The target is an HTH arsR-type domain-containing protein from bacteria.

Target sequence: MNSIFKALADPTRRKVLELLRERPMTAGELADRFPVSRPTMSAHFAVLKEADLIDSLKIGTTITYQLKLTVLEDALLGFARLFSPTAEEPATPRTDPTPPQEGTTK

Starting minibinder sequence: SEAMDRATAATYKTMAEIAISGFEKENLSPKLQKKLDRIKAAFDEAEAKRDENAKQHMLDLLNVIMDLMVLYNEMQEERAQ

Backbone model:
């Protein structure tokens, strides 16, 4: 959770994730969208990789990034669970000696 | 595919609704309340346009959730001051 919040604290990194949600993109394509230096963009990619939000694939001299969708979605779910009305886990009522309830609608 | 995008969007919608409801229970600073109000407006607009483009609808909801995550971090930072 904390590494994900750190990755999302920067608006450039947020925009990178939004762009990659749409499709994979090369390092050059991503860097061209922002008014920052190539070393600065490489640092942003490193932060996103450290958070495990993106993967890279090198083909020749080209690096292509893609979103790790499962990692992102797990983080979103974990975030939503912070507000869940069921955050108080109910105790399982296994001490009931009565027969288990069955679907007896008839 | 469009069906997968719509299913993903439905999940994102539920997540956004849960988080927004949670923020409604918080005593946010005026600055953060204004941000929440803008995020709620963006959520409502995304939902109003849901039939226009399934992929764009899903992306709009993703952005809403990411905005809510940043808002949460800002709230925690204010509380740590």
């Amino acid at each position: 959770m904390n590494s994900i919040f750190k990755a999302l604290a920067d608006p450039t990194r947020r925009k990178v994730l939004e762009l990659l949600r749409e499709r994979p993109m090369t390092a050059g394509e991503l860097a061209d969208r922002f008014p920052v230096s190539r070393p600065t963009m490489s640092a942003h990619f490193a932060v996103l990789k450290e958070a495990d939000l993106i993967d890279s694939l090198k083909i020749g001299t080209t690096i292509t990034y893609q979103l790790k969708l499962t990692v992102l979605e797990d983080a979103l779910l974990g975030f939503a669970r912070l507000f869940s009305p069921t955050a108080e886990e109910p105790a399982t009522p296994r001490t009931d000696p009565t027969p288990p309830q069955e679907g007896t609608t008839k | 595919s469009e069906a997968m995008d719509r299913a993903t969007a439905a999940t994102y919608k539920t997540m956004a609704e849960i988080a927004i409801s949670g923020f409604e229970k918080e005593n946010l600073s005026p600055k953060l309340q204004k941000k929440l109000d803008r995020i709620k407006a963006a959520f409502d607009e995304a939902e109003a346009k849901r039939d226009e483009n399934a992929k764009q609808h899903m992306l709009d909801l993703l952005n809403v959730i990411m905005d809510l995550m940043v808002l949460y971090n800002e709230m925690q930072e204010e509380r740590a001051q």

Every structure and binding effect described here is a computational prediction, not a measurement.

The first candidate, N73->L, is predicted to improve binding. On the binder's helix 3, the asparagine rests against target F5, while leucine reaches both F5 and target K6. A nonpolar side chain probably suits the aromatic ring and the lysine's carbon stem better than an amide does. This candidate becomes the parent, the design on which further swaps are made.

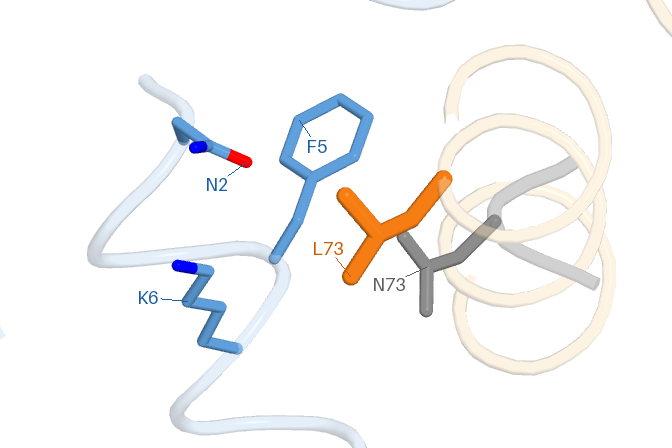
N73->L beside target N2, F5 and K6, with the old side chain in gray, the new one in orange and target residues in blue. Here and below, any dashes link polar atoms that lie close in one sampled model; some don't hold up in repeat predictions, and the text doesn't count them.

G22->Y, on helix 1, leaves computed binding about the same. Glycine only grazes target F83, and tyrosine lies against it, but binder F23 loses its own contact with that ring. One aromatic group seems simply to take over from another, and the parent is unchanged.

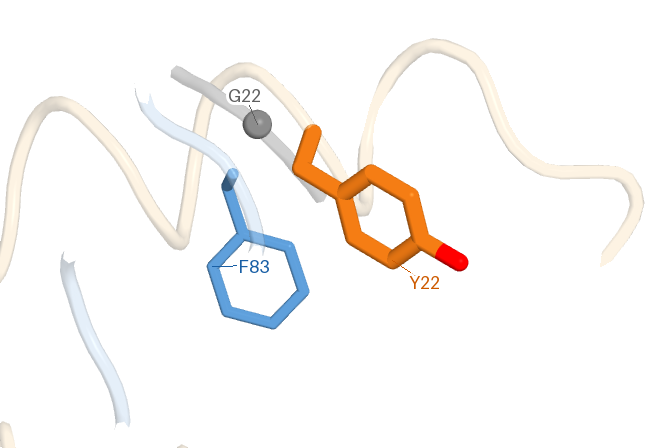
G22->Y next to target F83.

With I18->H, the candidate ranks far lower. The helix 1 isoleucine sits against target F83, whereas histidine only brushes target A80 and F83. A rigid, polar ring may be hard to accommodate beside this nonpolar patch.

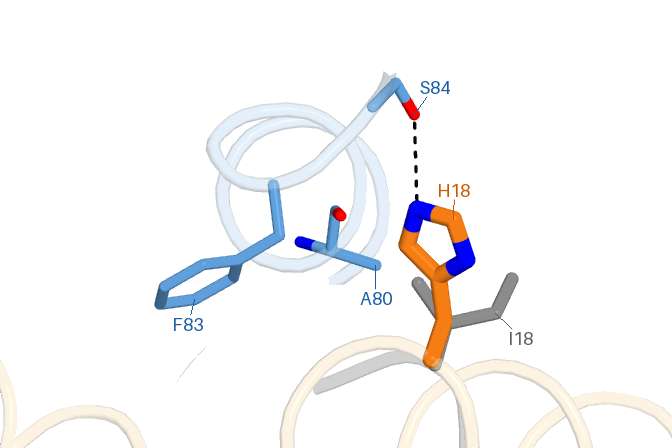
I18->H with target A80, F83 and S84.

At the same position, I18->N is predicted to bind more tightly. Asparagine hardly reaches target F83 either, so the contacts do not explain the gain. The result does suggest that histidine's trouble is its size or shape, rather than the loss of the isoleucine contact. N18 joins L73 in the parent.

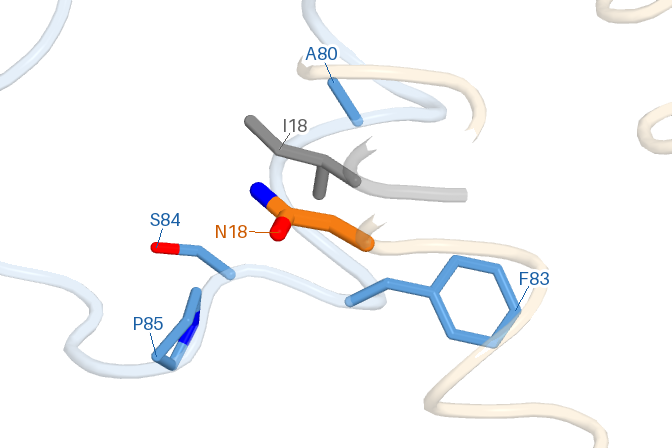
I18->N with target A80, F83, S84 and P85.

Computed binding goes down sharply with A19->L + M58->V. On helix 1, alanine fits against target F79 and F83. Leucine also reaches target A80, but binder I65 and L68 lose contact with F79, which could reflect crowding. On helix 3, valine all but loses methionine's contact with target R21. This candidate alone cannot separate the two effects, and neither swap is kept.

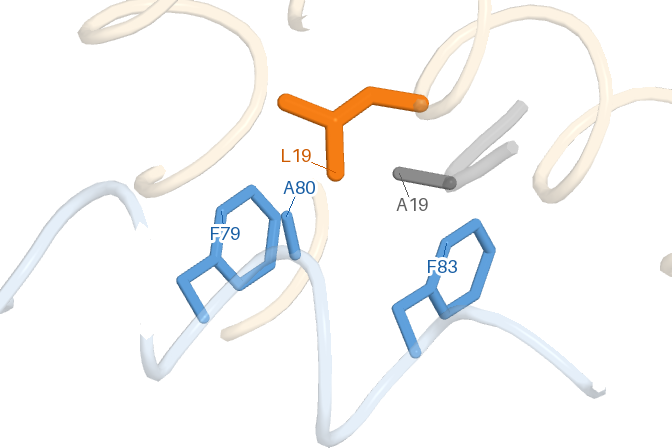
A19->L among target F79, A80 and F83.

A19->S + M66->S is expected to hurt a great deal. Serine 19 still meets target F79 and F83, but brings a hydroxyl to those nonpolar rings. On helix 3, methionine 66 spans target L8 and R14, while serine retains only R14. Burying a polar group and giving up hydrophobic contact are both plausible costs, and either could dominate.

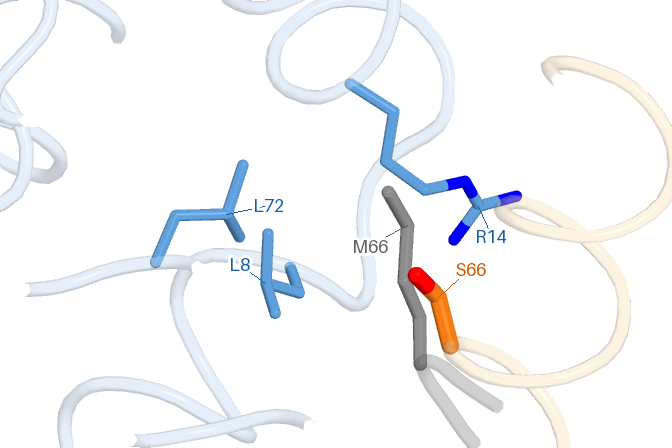
M66->S with target L8, R14 and L72.

The L73->Q candidate is predicted to bind much more weakly. In this parent the leucine leans on target K6, and glutamine lies against target F5 instead. Both amides tried here, asparagine and glutamine, touch F5 yet rank below leucine, so nonpolar character probably matters more than merely reaching the ring.

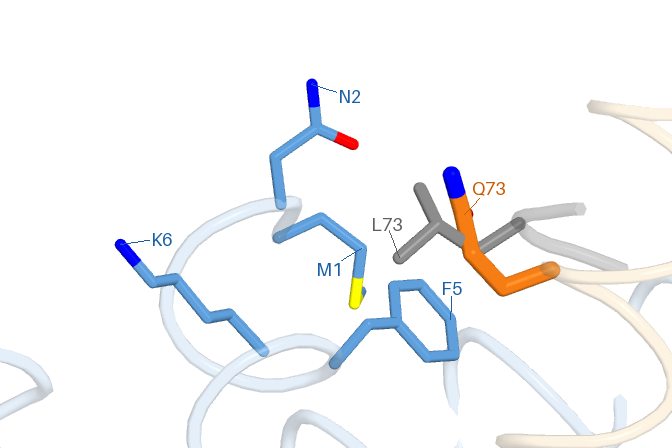
L73->Q near target M1, N2, F5 and K6.

L62->W, on helix 3, is predicted to impair binding severely. Leucine contacts target L76, whereas tryptophan spreads over target L17, E18, R21 and L72. Nearby packing shifts too, with binder M15 leaving target L76 and binder I65 moving from target F79 to L76. The large ring may disturb the fit of the surrounding helices, even though it touches more of the target.

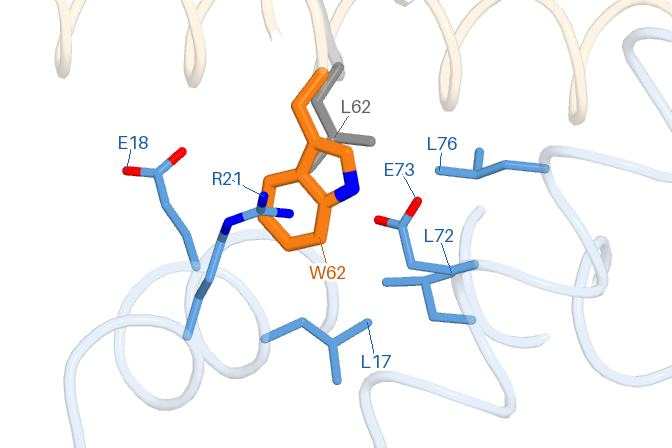
L62->W among target L17, E18, R21, L72, E73 and L76.

On its own, M58->V ranks lower. Methionine lies along target R21, and the short, branched valine scarcely gets there, which probably explains the loss. The drop is smaller than for A19->L + M58->V on the same parent, suggesting that leucine 19 adds a cost of its own in that pair.

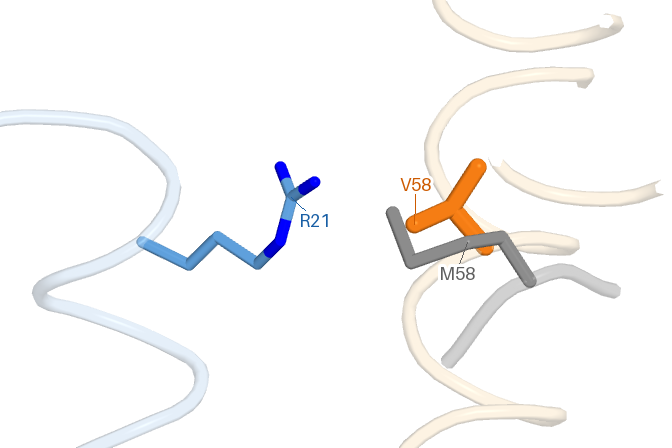
M58->V beside target R21.

For F23->W + K55->Q, computed binding goes down steeply. Tryptophan on helix 1 keeps phenylalanine's contact with target F83 and adds target F79. On helix 3, glutamine gives up the lysine's salt bridge to target E22, and binder D60 ends up near the like-charged target E18. Poorer charge pairing is a reasonable suspect, but so is the bulkier ring.

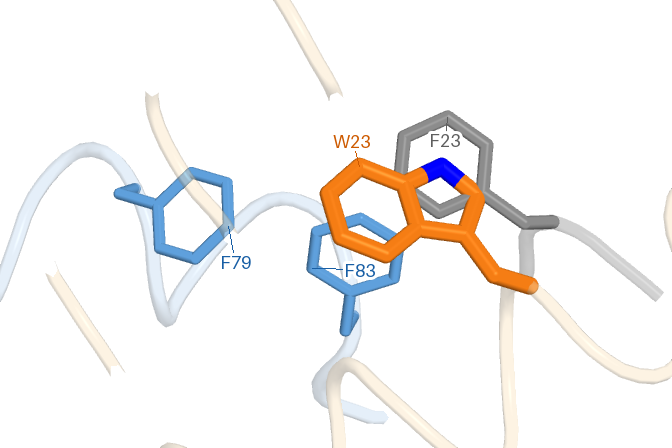
F23->W with target F79 and F83.

M15->I + M66->Y is expected to help. At position 15 on helix 1, methionine touches target L76 and A80, and isoleucine touches target F79 and A80. Tyrosine 66 keeps methionine's contacts with target L8 and R14 and extends to target L72. Its ring plausibly fills the space between the leucines and the arginine, although the gain cannot be assigned to either swap alone. Both go into the parent.

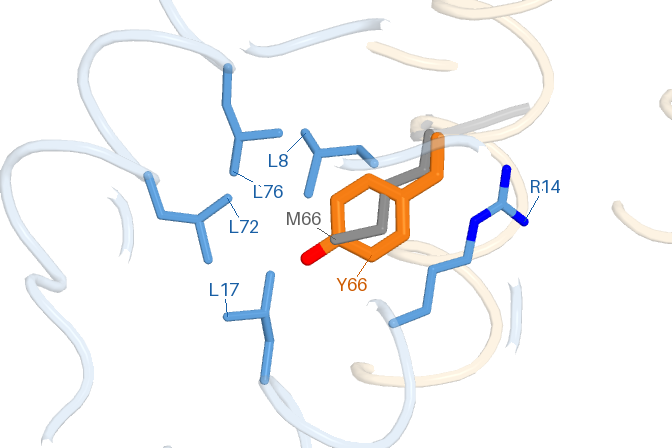
M66->Y among target L8, R14, L17, L72 and L76.

Q76->F makes no real difference to predicted binding. Neither side chain at this helix 3 position holds a lasting contact with the target, so the added hydrophobic surface appears to have no partner. The parent keeps its glutamine.

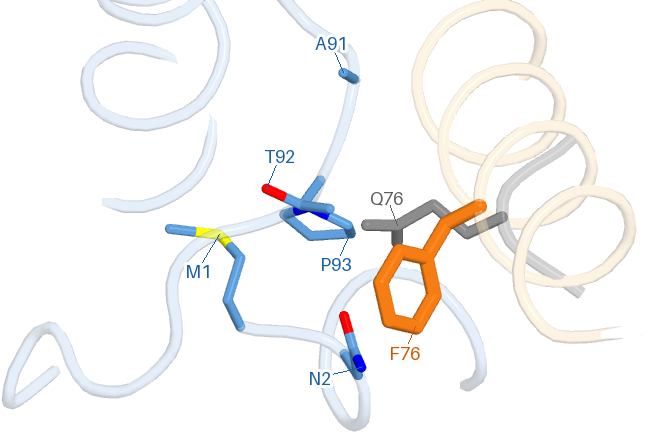
Q76->F with target M1, N2, A91, T92 and P93.

The F23->Y candidate ranks about level with the parent. Either ring rests against target F83, and the added hydroxyl picks up no hydrogen bond to the target. The aromatic ring seems to do the work in both cases, and F23 stays.

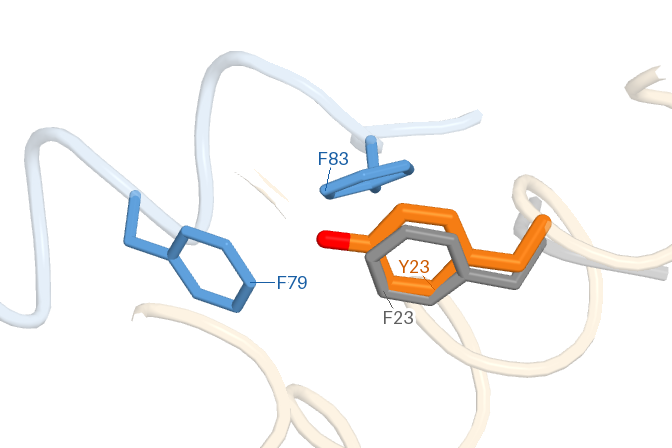
F23->Y beside target F79 and F83.

With Y66->T, the design is predicted to bind far more weakly. Threonine still touches target L8 and R14 but falls short of target L72, and binder Y12 loses its hydrogen bond to target R21. This single swap supports the idea that position 66 needs a large side chain, which also fits the result for the pair containing M66->S.

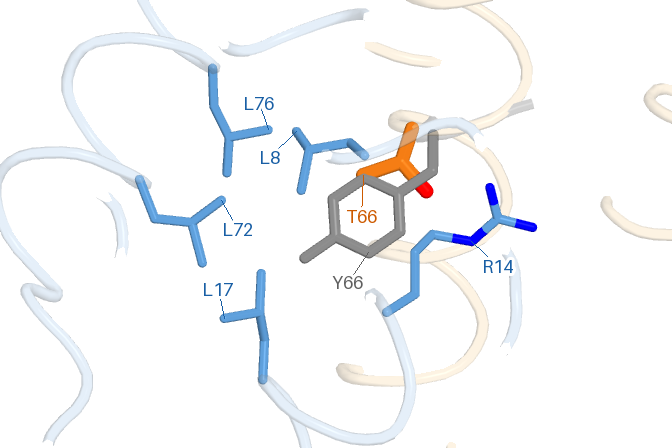
Y66->T among target L8, R14, L17, L72 and L76.

Y12->R, on helix 1, is predicted to impair binding. Tyrosine hydrogen-bonds to target R21 and lies against target L76. Arginine does neither and puts its positive charge close to R21, which also loses contact with binder M58. Repulsion is a likely contributor.

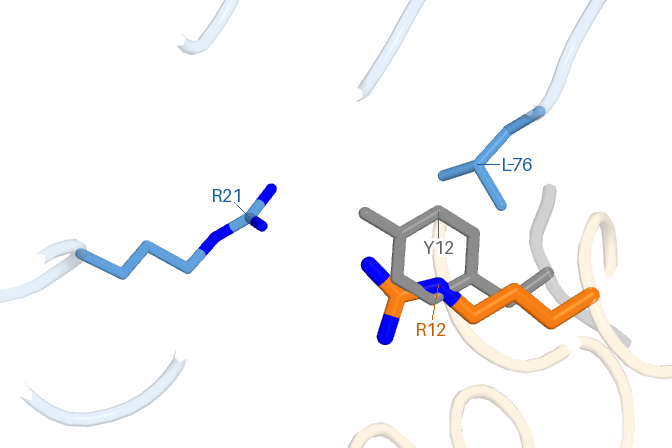
Y12->R near target R21 and L76.

Computed binding goes down with A19->E. Glutamate keeps alanine's contacts with target F79 and F83 and adds target A80, but none of these can offset a negative charge. The cost probably comes from pushing a larger, charged group into a snug hydrophobic site.

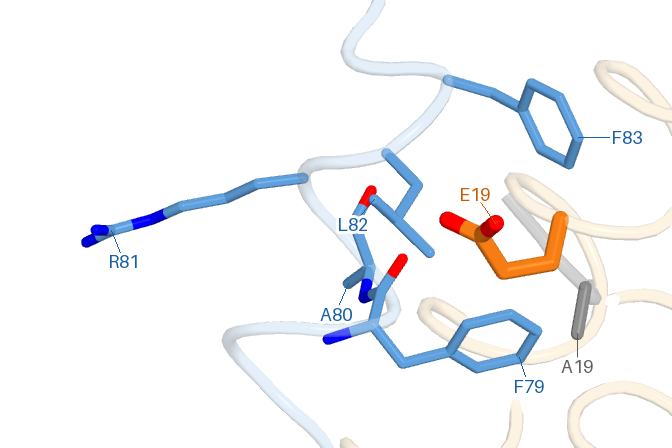
A19->E with target F79, A80, R81, L82 and F83.

Y12->H + Y72->F is expected neither to help nor to hurt. Histidine 12 loses the hydrogen bond to target R21 and only skims target L76. On helix 3, phenylalanine 72 stays against target F79 and L82 but lets go of target F5. Unless the swaps offset each other, those lost contacts look dispensable, which would point to charge as the problem with Y12->R. The parent retains both tyrosines.

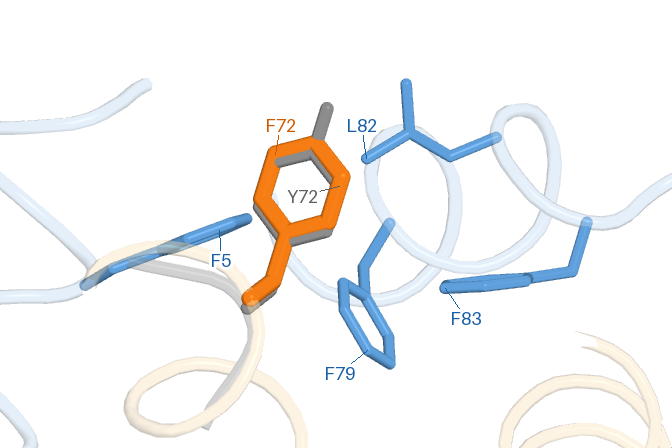
Y72->F with target F5, F79, L82 and F83.

M58->W ranks about the same as the parent and is not carried forward. Tryptophan lies against target R21, as methionine does. Taken with the valine result, this suggests that the position needs enough reach to meet the arginine and gains nothing from further bulk.

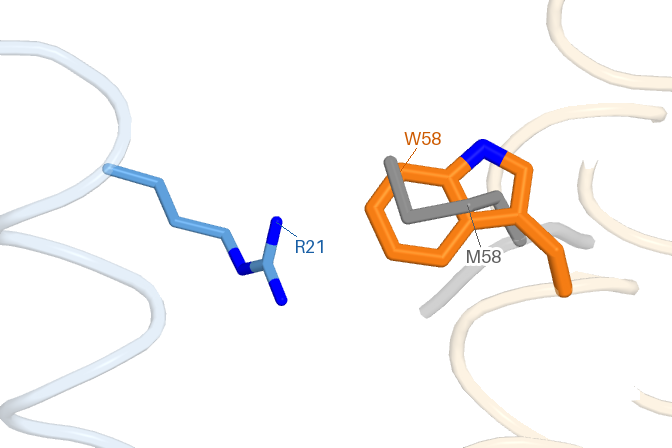
M58->W beside target R21.

The best design overall carries M15->I + I18->N + M66->Y + N73->L. It ranks far higher than the start, and its interface is predicted with confidence.

Final sequence: SEAMDRATAATYKTIAENAISGFEKENLSPKLQKKLDRIKAAFDEAEAKRDENAKQHMLDLLNVIYDLMVLYLEMQEERAQ

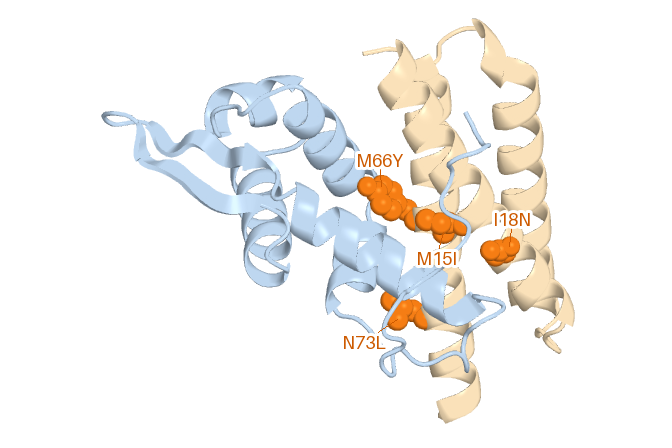
The whole final complex, with the target in pale blue, the binder in pale orange and the side chains that differ from the start as orange spheres.

The predictions favor a binder that covers this target's hydrophobic face with closely fitted side chains from helices 1 and 3. Binder I15, A19, F23, I65, L68 and Y72 gather around target F79 and F83, binder L62 meets target L76, and binder M69 spans target F5, L8, L76 and F79. The clearest preferences in the binder are for a large residue such as tyrosine at 66, leucine over an amide at 73, leucine over tryptophan at 62, and a small nonpolar residue at 19. Asparagine ranks best of the residues tried at 18, for reasons the contacts do not reveal.

Along the charged edge of the site, the best model pairs binder K55 with target E22 and binder D67 with target R14, though neither salt bridge is tested in isolation. Beside target R21, the predictions favor a long side chain at binder position 58 and an uncharged one at 12. They disfavor a positive charge next to that arginine, short side chains at 58 or 66, histidine at 18, and bulk or charge at 19. Larger aromatic side chains at binder positions 22, 58 and 76 bring no predicted gain, so fit appears to count for more than added surface.